User: The target is a DUF3806 domain-containing protein from Corynebacterium: MENSDAPRILALADDEREWLAARLTAAAKAGLLADQEALIDSFDGSRDDWHARPLGERGSAAMLVNIYGAAFGQLLSEEFDLEWCVVEREGTDQIGLYGAAGRLVFFPLQTVAQRWEDPAQRSLADLLAQARESLRAVQGEG

The starting nanobody, numbered sequentially along its chain, is: QVQLVETGGGLVQPGGSLRLSCTASGFKVSYHSMTWYRQAPGKQRELVAVIDALSVDTNYTDSVRGRFTISRDNTKNMVYLQMNSLKPEDTAVYYCNVGRSSSWGQGTQVTVSS

Backbone model:
């Protein structure tokens, strides 16, 4: 059923570009784009702080998580020469990265959001290492 | 080790203003969500304000919204609470904290009285 529908790769629309740029601007102000240890430590610390608060004292983490996801994606996009895009499949649109002449598509925002909710509270460092290993393998096929 | 030192409290008349400061050591304020709590005599400690790790979002308990402002200075590793239009019901000991820490400072007393 789902295997016959190839996703479409689209350019970011103006509102999507503005949305992403705002998150990347916030990440840059926080030093997350120039220093991956700052990105890792800030994500791990913020996630742990947020989950440690009682449920009644938590606010939404959506903006914060998206800033980390954008920073994570931007770091990998520059390292592996990937482009921000929209992936459209079955009436849903998701911001992602593509490269390797279309052989590679991944979703840094959702990937980081899943790590934010990881009950084992594994470090973003492990996620970054896993992503790099996967990206190197695909690009090495050349 | 984590340490938090609150300063800036005092005696002020209703309608007045105070600015509280929280000096943090043992961790980087920039990597954490920071909070202000307060505790009046005989009451439980209550959340007053939160600023997230990236200073993108803040939240306030309803009774202080529009009157209090949380902020931080990452280069000085400090968090602030600007309190305007103070009322007698704001009288409490004010504490800052970091989300995972069970370490509390001694707090700073704010007294709003005629």
């Amino acid at each position: 059923m789902e295997n016959s529908d190839a996703p479409r790769i689209l350019a970011l629309a103006d509102d999507e570009r503005e949305w992403l740029a705002a998150r990347l601007t916030a990440a840059a102000k926080a030093g997350l784009l120039a220093d991956q240890e700052a990105l890792i430590d800030s994500f791990d610390g913020s996630r742990d702080d947020w989950h440690a608060r009682p449920l009644g004292e938590r606010g939404s983490a959506a903006m914060l998580v998206n800033i980390y996801g954008a920073a994570f994606g931007q770091l990998l996009s520059e390292e592996f020469d990937l482009e921000w895009c929209v992936v459209e499949r079955e009436g849903t649109d998701q911001i992602g990265l593509y490269g390797a002449a279309g052989r590679l598509v991944f979703f840094p925002l959702q990937t980081v959001a899943q790590r934010w909710e990881d009950p084992a509270q594994r470090s973003l460092a492990d996620l970054l290492a896993q992503a790099r290993e996967s990206l190197r393998a695909v690009q090495g096929e050349g | 080790q984590v340490q938090l030192v609150e300063t800036g409290g005092g005696l002020v008349q209703p309608g007045g203003s105070l600015r509280l400061s929280c000096t943090a050591s043992g961790f980087k304020v920039s990597y954490h969500s920071m909070t202000w709590y307060r505790q009046a005599p005989g009451k439980q400690r209550e959340l007053v304000a939160v600023i997230d790790a990236l200073s993108v979002d803040t939240n306030y308990t309803d009774s202080v919204r529009g009157r209090f402002t949380i902020s931080r200075d990452n280069t000085k590793n400090m968090v602030y609470l600007q309190m305007n239009s103070l009322k007698p019901e704001d009288t409490a000991v004010y504490y800052c904290n970091v989300g995972r820490s069970s370490s509390w400072g001694q707090g700073t007393q704010v007294t709003v009285s005629s």

Model: All structures and binding outcomes here are computed, not measured.

User: Binder Ala53, in CDR2, grazes target Ser42, Ser46 and Tyr68, while Val98, in CDR3, grazes target Asp49. What's the binding verdict on Ala53Leu with Val98Arg?

Model: Unfavorable: much weaker predicted binding. The mutant has no reliable placement on the target. Both swaps add bulk and may crowd the interface, but this pair can't show which is responsible.

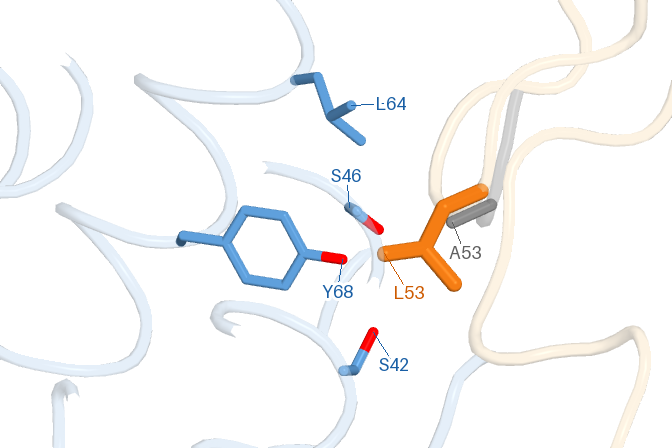
Ala53Leu is overlaid on the earlier pose, with the old side chain gray, the new one orange, and target Ser42, Ser46, Leu64 and Tyr68 blue. Dashes in these pictures mark polar contacts in a single prediction; a bond that most other predictions lack is treated as absent in the text.

User: At that same lightly touching alanine, could Ala53Pro give the binder a tighter hold?

Model: No, a looser hold is predicted, and the binding position is uncertain. Proline restricts the backbone, which may not suit the loop in this design.

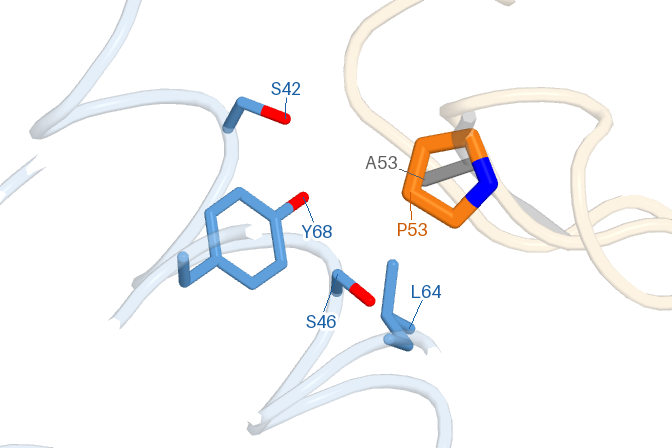
Ala53Pro is shown with target Ser42, Ser46, Leu64 and Tyr68.

User: What happens to affinity when Ala53Leu is introduced alone?

Model: Predicted affinity falls sharply, again without a dependable pose. Leucine does harm even without Val98Arg, probably because there is little room beside target Ser42, Ser46 and Tyr68.

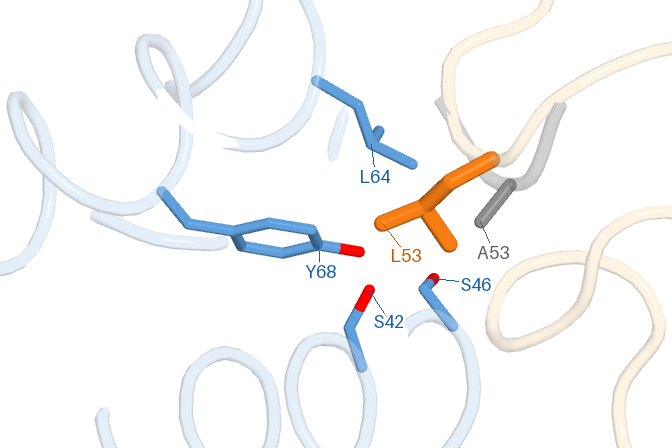
Ala53Leu is overlaid on the earlier pose beside target Ser42, Ser46, Leu64 and Tyr68.

User: Binder His32, in CDR1, rests against target Asp49 and hydrogen-bonds to it. After His32Ser, does the binder bind more or less avidly?

Model: Far less avidly, the prediction suggests, and no clear binding mode emerges. Serine can form hydrogen bonds, but is probably too short to replace the ring's reach and packing.

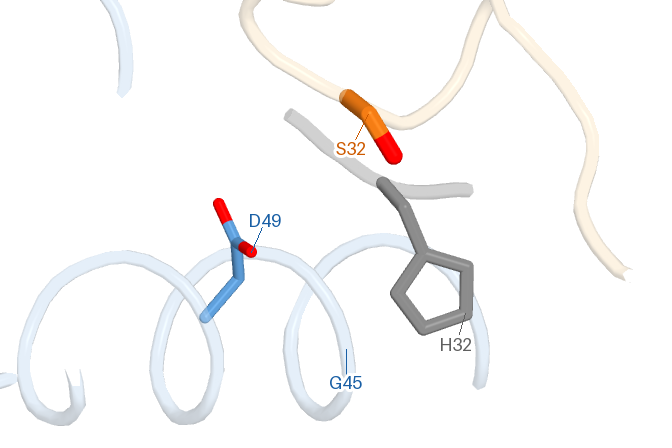
His32Ser appears with target Gly45 and Asp49.

User: Back at the binder alanine skimming target Ser42, Ser46 and Tyr68, what's the verdict on Ala53Val?

Model: Unfavorable: much weaker computed binding, with no trustworthy pose. Valine is smaller than leucine, but it branches next to the backbone and may still be too wide here.

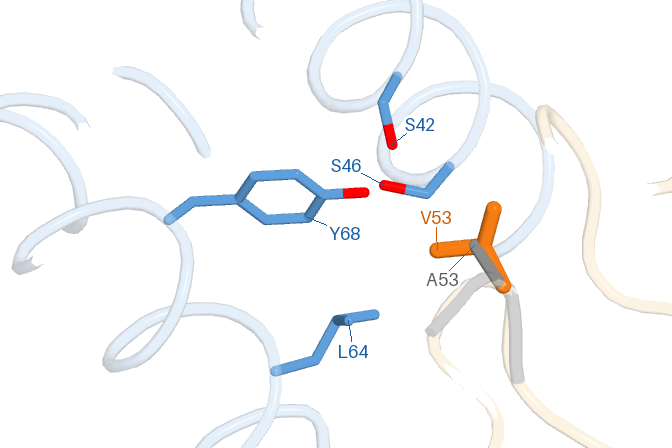
Ala53Val is shown beside target Ser42, Ser46, Leu64 and Tyr68.

User: Binder Leu54, in CDR2, nestles against target Leu32, Leu64, Ile67 and Tyr68. Could Leu54Phe tighten the hold?

Model: No, the modelled hold is far looser, and the binder can't be placed with confidence. This helical patch is hydrophobic, but a flat, rigid ring likely fits it less well than leucine.

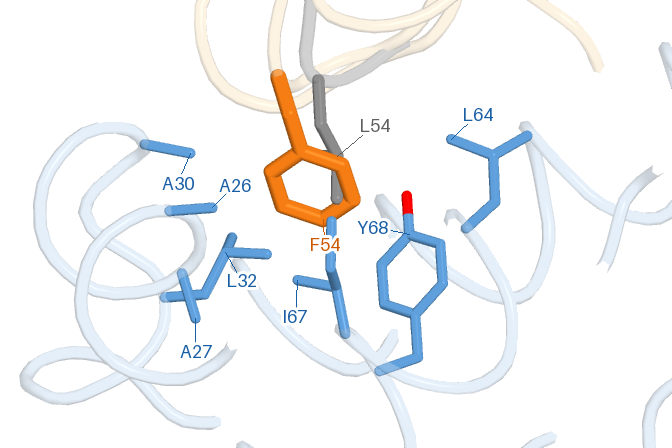
Leu54Phe is drawn with target residues including Ala30, Leu32, Leu64, Ile67 and Tyr68.

User: What happens to affinity with Leu54Trp at that patch?

Model: Predicted affinity falls steeply, so the starting design remains the current lead. The pose is again unresolved. With both aromatics doing poorly, shape seems to matter more than added hydrophobic surface.

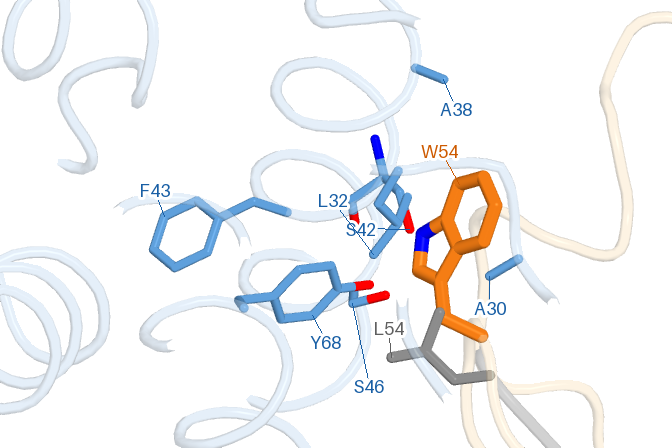
Leu54Trp is overlaid on the earlier pose near target residues including Leu32, Phe43 and Tyr68.

User: Binder Ser30, in CDR1, only brushes target Ser42. After Ser30Lys, is binding more or less avid?

Model: Much more avid, by prediction, and this mutant becomes the current lead. Lys30 makes no lasting target contact, though binder Ser33 gains a hydrogen bond to target Arg53. A positive charge might complement this acidic target, but lysine's own contacts don't explain the gain.

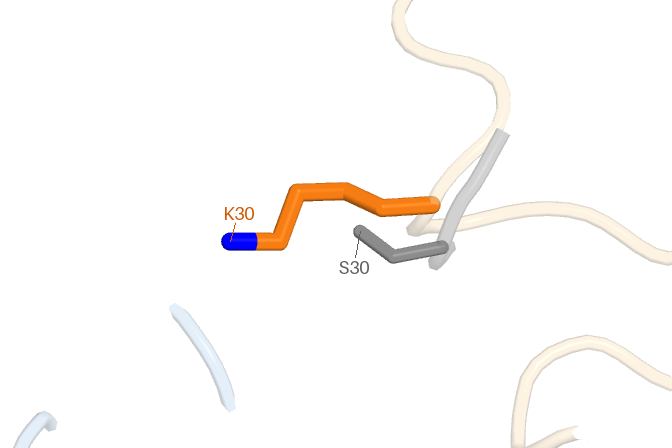
Ser30Lys is shown with no target residue close enough to draw.

User: Binder Thr58, in CDR2, has no consistent contact with the target. What's the verdict on Thr58Ile?

Model: Favorable: stronger predicted binding, so Ile58 joins Lys30 in the current lead. Isoleucine doesn't engage the target either, which leaves the cause unclear.

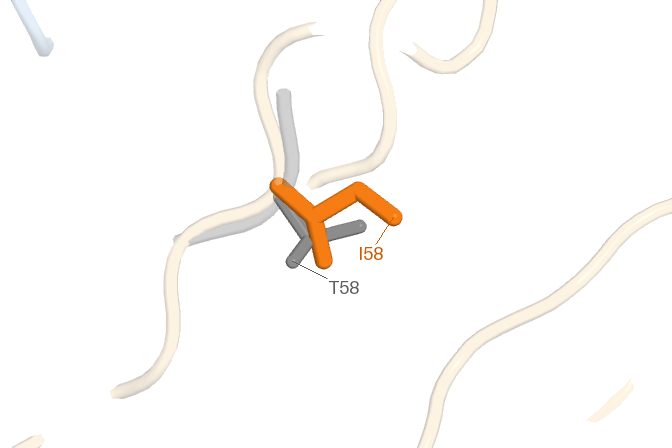
Thr58Ile appears with no target residue near enough to include.

User: Binder Ser33, in CDR1, hydrogen-bonds to target Arg53 and, through its backbone, to target Asp49. Could Ser33Asn give a tighter hold?

Model: No, a much looser hold is expected. Asn33 keeps the backbone bond, presses against target Ser46 and Asp49, and bonds to the backbone of Ser46, but the Arg53 bond disappears. Despite its new contacts, the larger side chain may sit awkwardly against the helix.

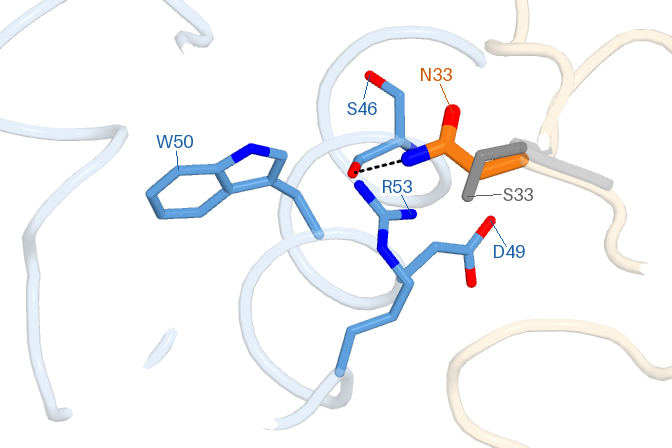
Ser33Asn is shown with target Ser46, Asp49, Trp50 and Arg53.

User: Binder Val29, in CDR1, has no stable target contact, and Ala53 still grazes target Ser42, Ser46 and Tyr68. What happens to affinity when Val29Phe and Ala53Pro come together?

Model: Predicted affinity rises greatly, and both swaps enter the current lead. Phe29 has no settled target contact, while Pro53 sits against target Ser46. Binder Leu54 trades target Leu32 and Tyr68 for Ala30, Val56 gains packing with target Met63 and Leu64, and Ser33 loses its bond to target Arg53.

Proline alone hurts the starting design, so context may matter. Phe29, Lys30 or Ile58 might help the loops accommodate it, but neither new swap can be credited separately.

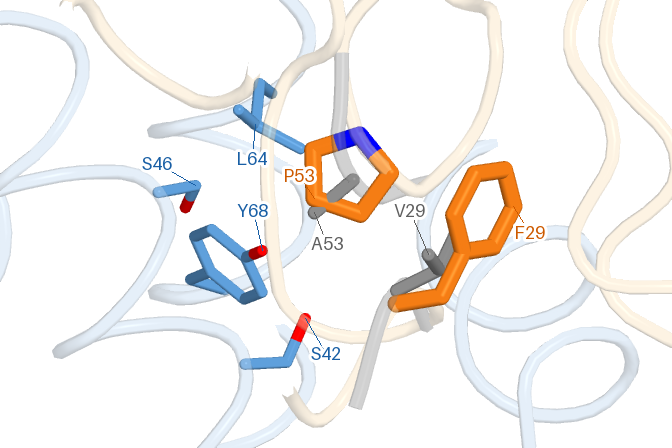
The Ala53Pro and Val29Phe mutant is shown with target Ser42, Ser46, Leu64 and Tyr68.

User: Binder Ser33 now has just its backbone bond to target Asp49. After Ser33Asn in this setting, does the binder bind more or less avidly?

Model: Less avidly, as modelled. Asn33 retains that bond and leans on Asp49, and binder Arg100 meets target Ala52, but framework Tyr37 loses its hydrogen bond to target Glu57. The extra bulk may nudge the binder out of position.

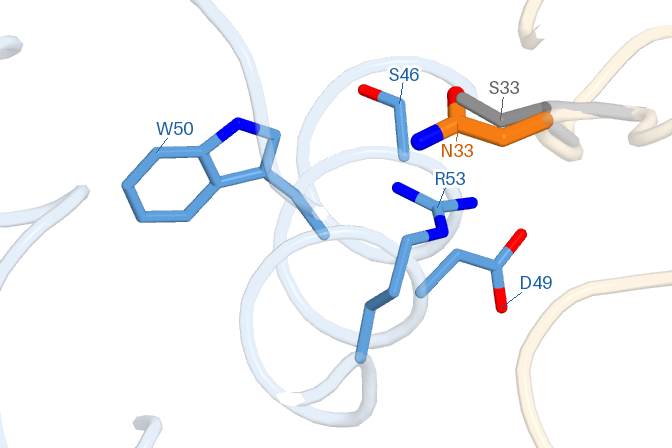
Ser33Asn appears beside target Ser46, Asp49, Trp50 and Arg53.

User: Binder Pro53 lies against target Ser46. What's the verdict on Pro53Leu?

Model: Unfavorable: far weaker predicted binding, with no convincing pose. Leucine fares badly in this background too, supporting the idea that the space is tight.

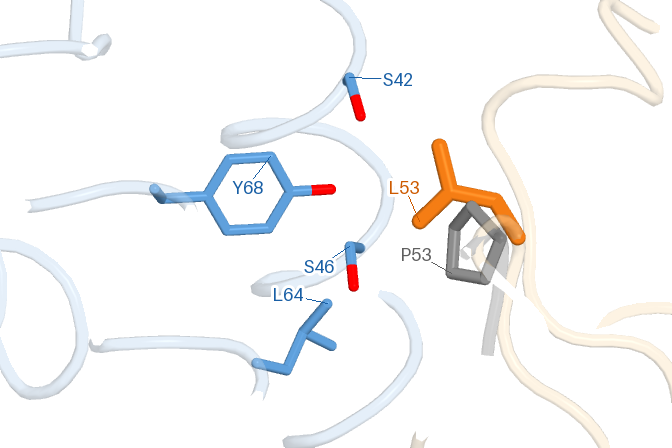
Pro53Leu is drawn with target Ser42, Ser46, Leu64 and Tyr68.

User: Binder Asp57, in CDR2, contacts target Ser60, Ala61 and Met63 and hydrogen-bonds to the backbone of Ala62, Met63 and Leu64. Could Asp57Ser tighten the hold?

Model: No, the computed hold stays similar, and the current lead keeps Asp57. Ser57 only skims target Ser60, Ala61, Met63 and Leu64, while binder Leu54 regains target Tyr68. Aspartate suits the exposed backbone amides at the start of a helix, so either those bonds add little overall or the regained packing compensates.

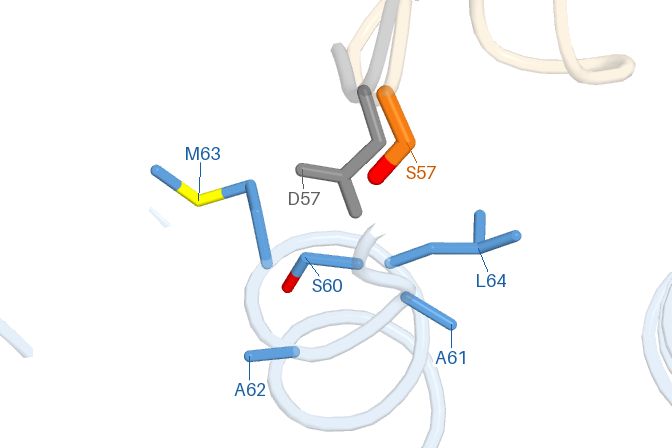
Asp57Ser is shown with target Ser60 through Leu64.

User: Binder Ser33 has its backbone bond to target Asp49, and Asn59, in CDR2, rests on target Gly59. What happens to affinity with Ser33Gly plus Asn59Gly?

Model: Predicted affinity drops sharply. Gly33 preserves the backbone bond, but binder position 59 loses its contact. Lost packing or floppier loops could be responsible, and the swaps' effects can't be separated.

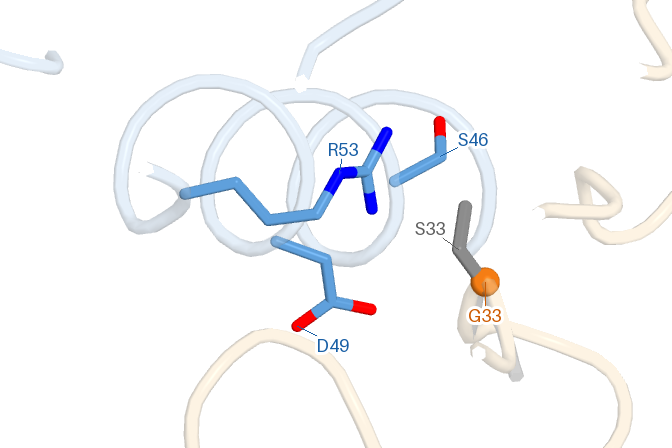
Ser33Gly appears with target Ser46, Asp49 and Arg53.

User: Binder Asp52, in CDR2, sits against target Leu64, and Gly99, in CDR3, lightly touches target Asp49 and Arg53. After Asp52Tyr with Gly99Asp, is binding more or less avid?

Model: Far less avid in the prediction, which offers no reliable pose. Tyrosine may crowd target Leu64, and the new aspartate may repel target Asp49, but either swap could account for the loss.

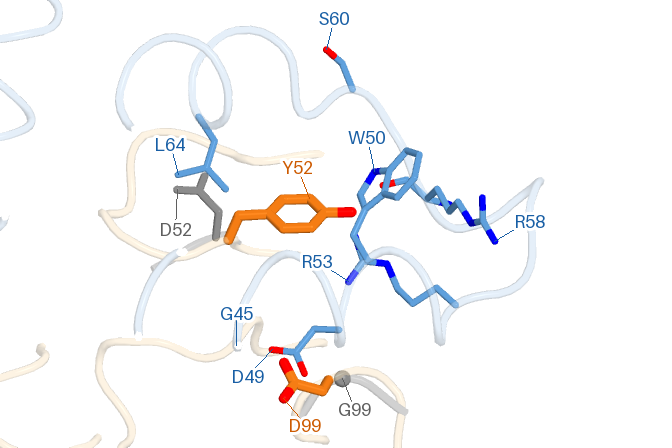
Asp52Tyr and Gly99Asp are overlaid on the earlier pose near target residues including Asp49, Arg53 and Leu64.

User: With binder Ser33 bonded to target Asp49, and Gly99 just reaching target Asp49 and Arg53, what's the verdict on Ser33Ala plus Gly99Lys?

Model: Unfavorable: much weaker predicted binding. Ala33 keeps the backbone bond, Lys99 meets target Ala52, and Leu54 regains target Tyr68. However, binder Tyr31 loses its backbone bond to target Ser46, His32 its packing with target Gly45, and Tyr37 its bond to target Glu57. These scattered losses suggest that the binder shifts, though neither swap can be singled out.

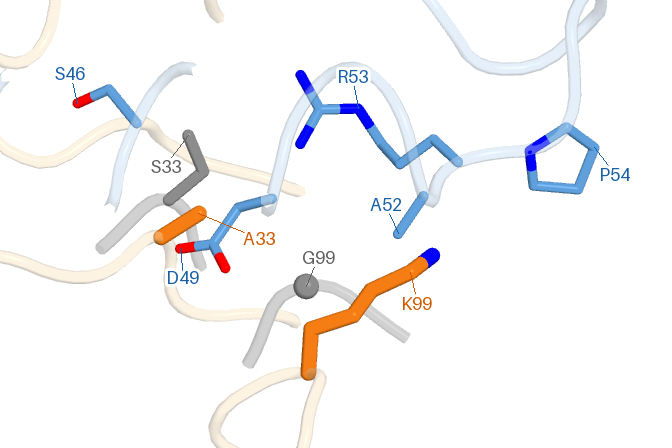
Ser33Ala and Gly99Lys are shown with target Ser46, Asp49, Ala52, Arg53 and Pro54.

User: Which design comes out best overall?

Model: The one carrying Val29Phe, Ser30Lys, Ala53Pro and Thr58Ile, which has a confidently modelled interface and far stronger predicted binding than the start: QVQLVETGGGLVQPGGSLRLSCTASGFKFKYHSMTWYRQAPGKQRELVAVIDPLSVDINYTDSVRGRFTISRDNTKNMVYLQMNSLKPEDTAVYYCNVGRSSSWGQGTQVTVSS

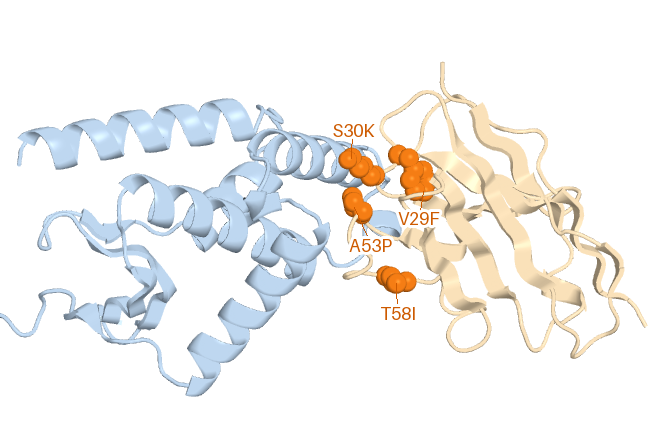
The whole final complex shows the target in pale blue and the binder in pale orange, with side chains that differ from the start as orange spheres.

User: What does this target want from a binder?

Model: The predictions favor a close polar fit from CDR1. Binder Tyr31 lies on target Ala38, Asp41 and Ser42 and bonds backbone to backbone with Ser46, while binder His32 and the Ser33 backbone engage target Asp49.

In CDR2, they favor compact, nonpolar side chains: proline at 53, in the company of Phe29, Lys30 and Ile58, and aliphatic Leu54 and Val56 against the target patch around Leu64 and Ile67. Binder Asp57 caps a target helix, though serine does about as well. Binder Tyr37, Leu47 and a salt bridge from Arg100 surround target Glu57, but their importance is untested. The gains from Lys30 and Ile58 suggest that positions without direct contacts also deserve attention.

The predictions argue against leucine or valine at binder position 53, aromatics at 54, serine at 32 and asparagine at 33. Glycines at 33 and 59, and larger residues at 52, 98 or 99, also look risky, though that evidence comes only from paired swaps.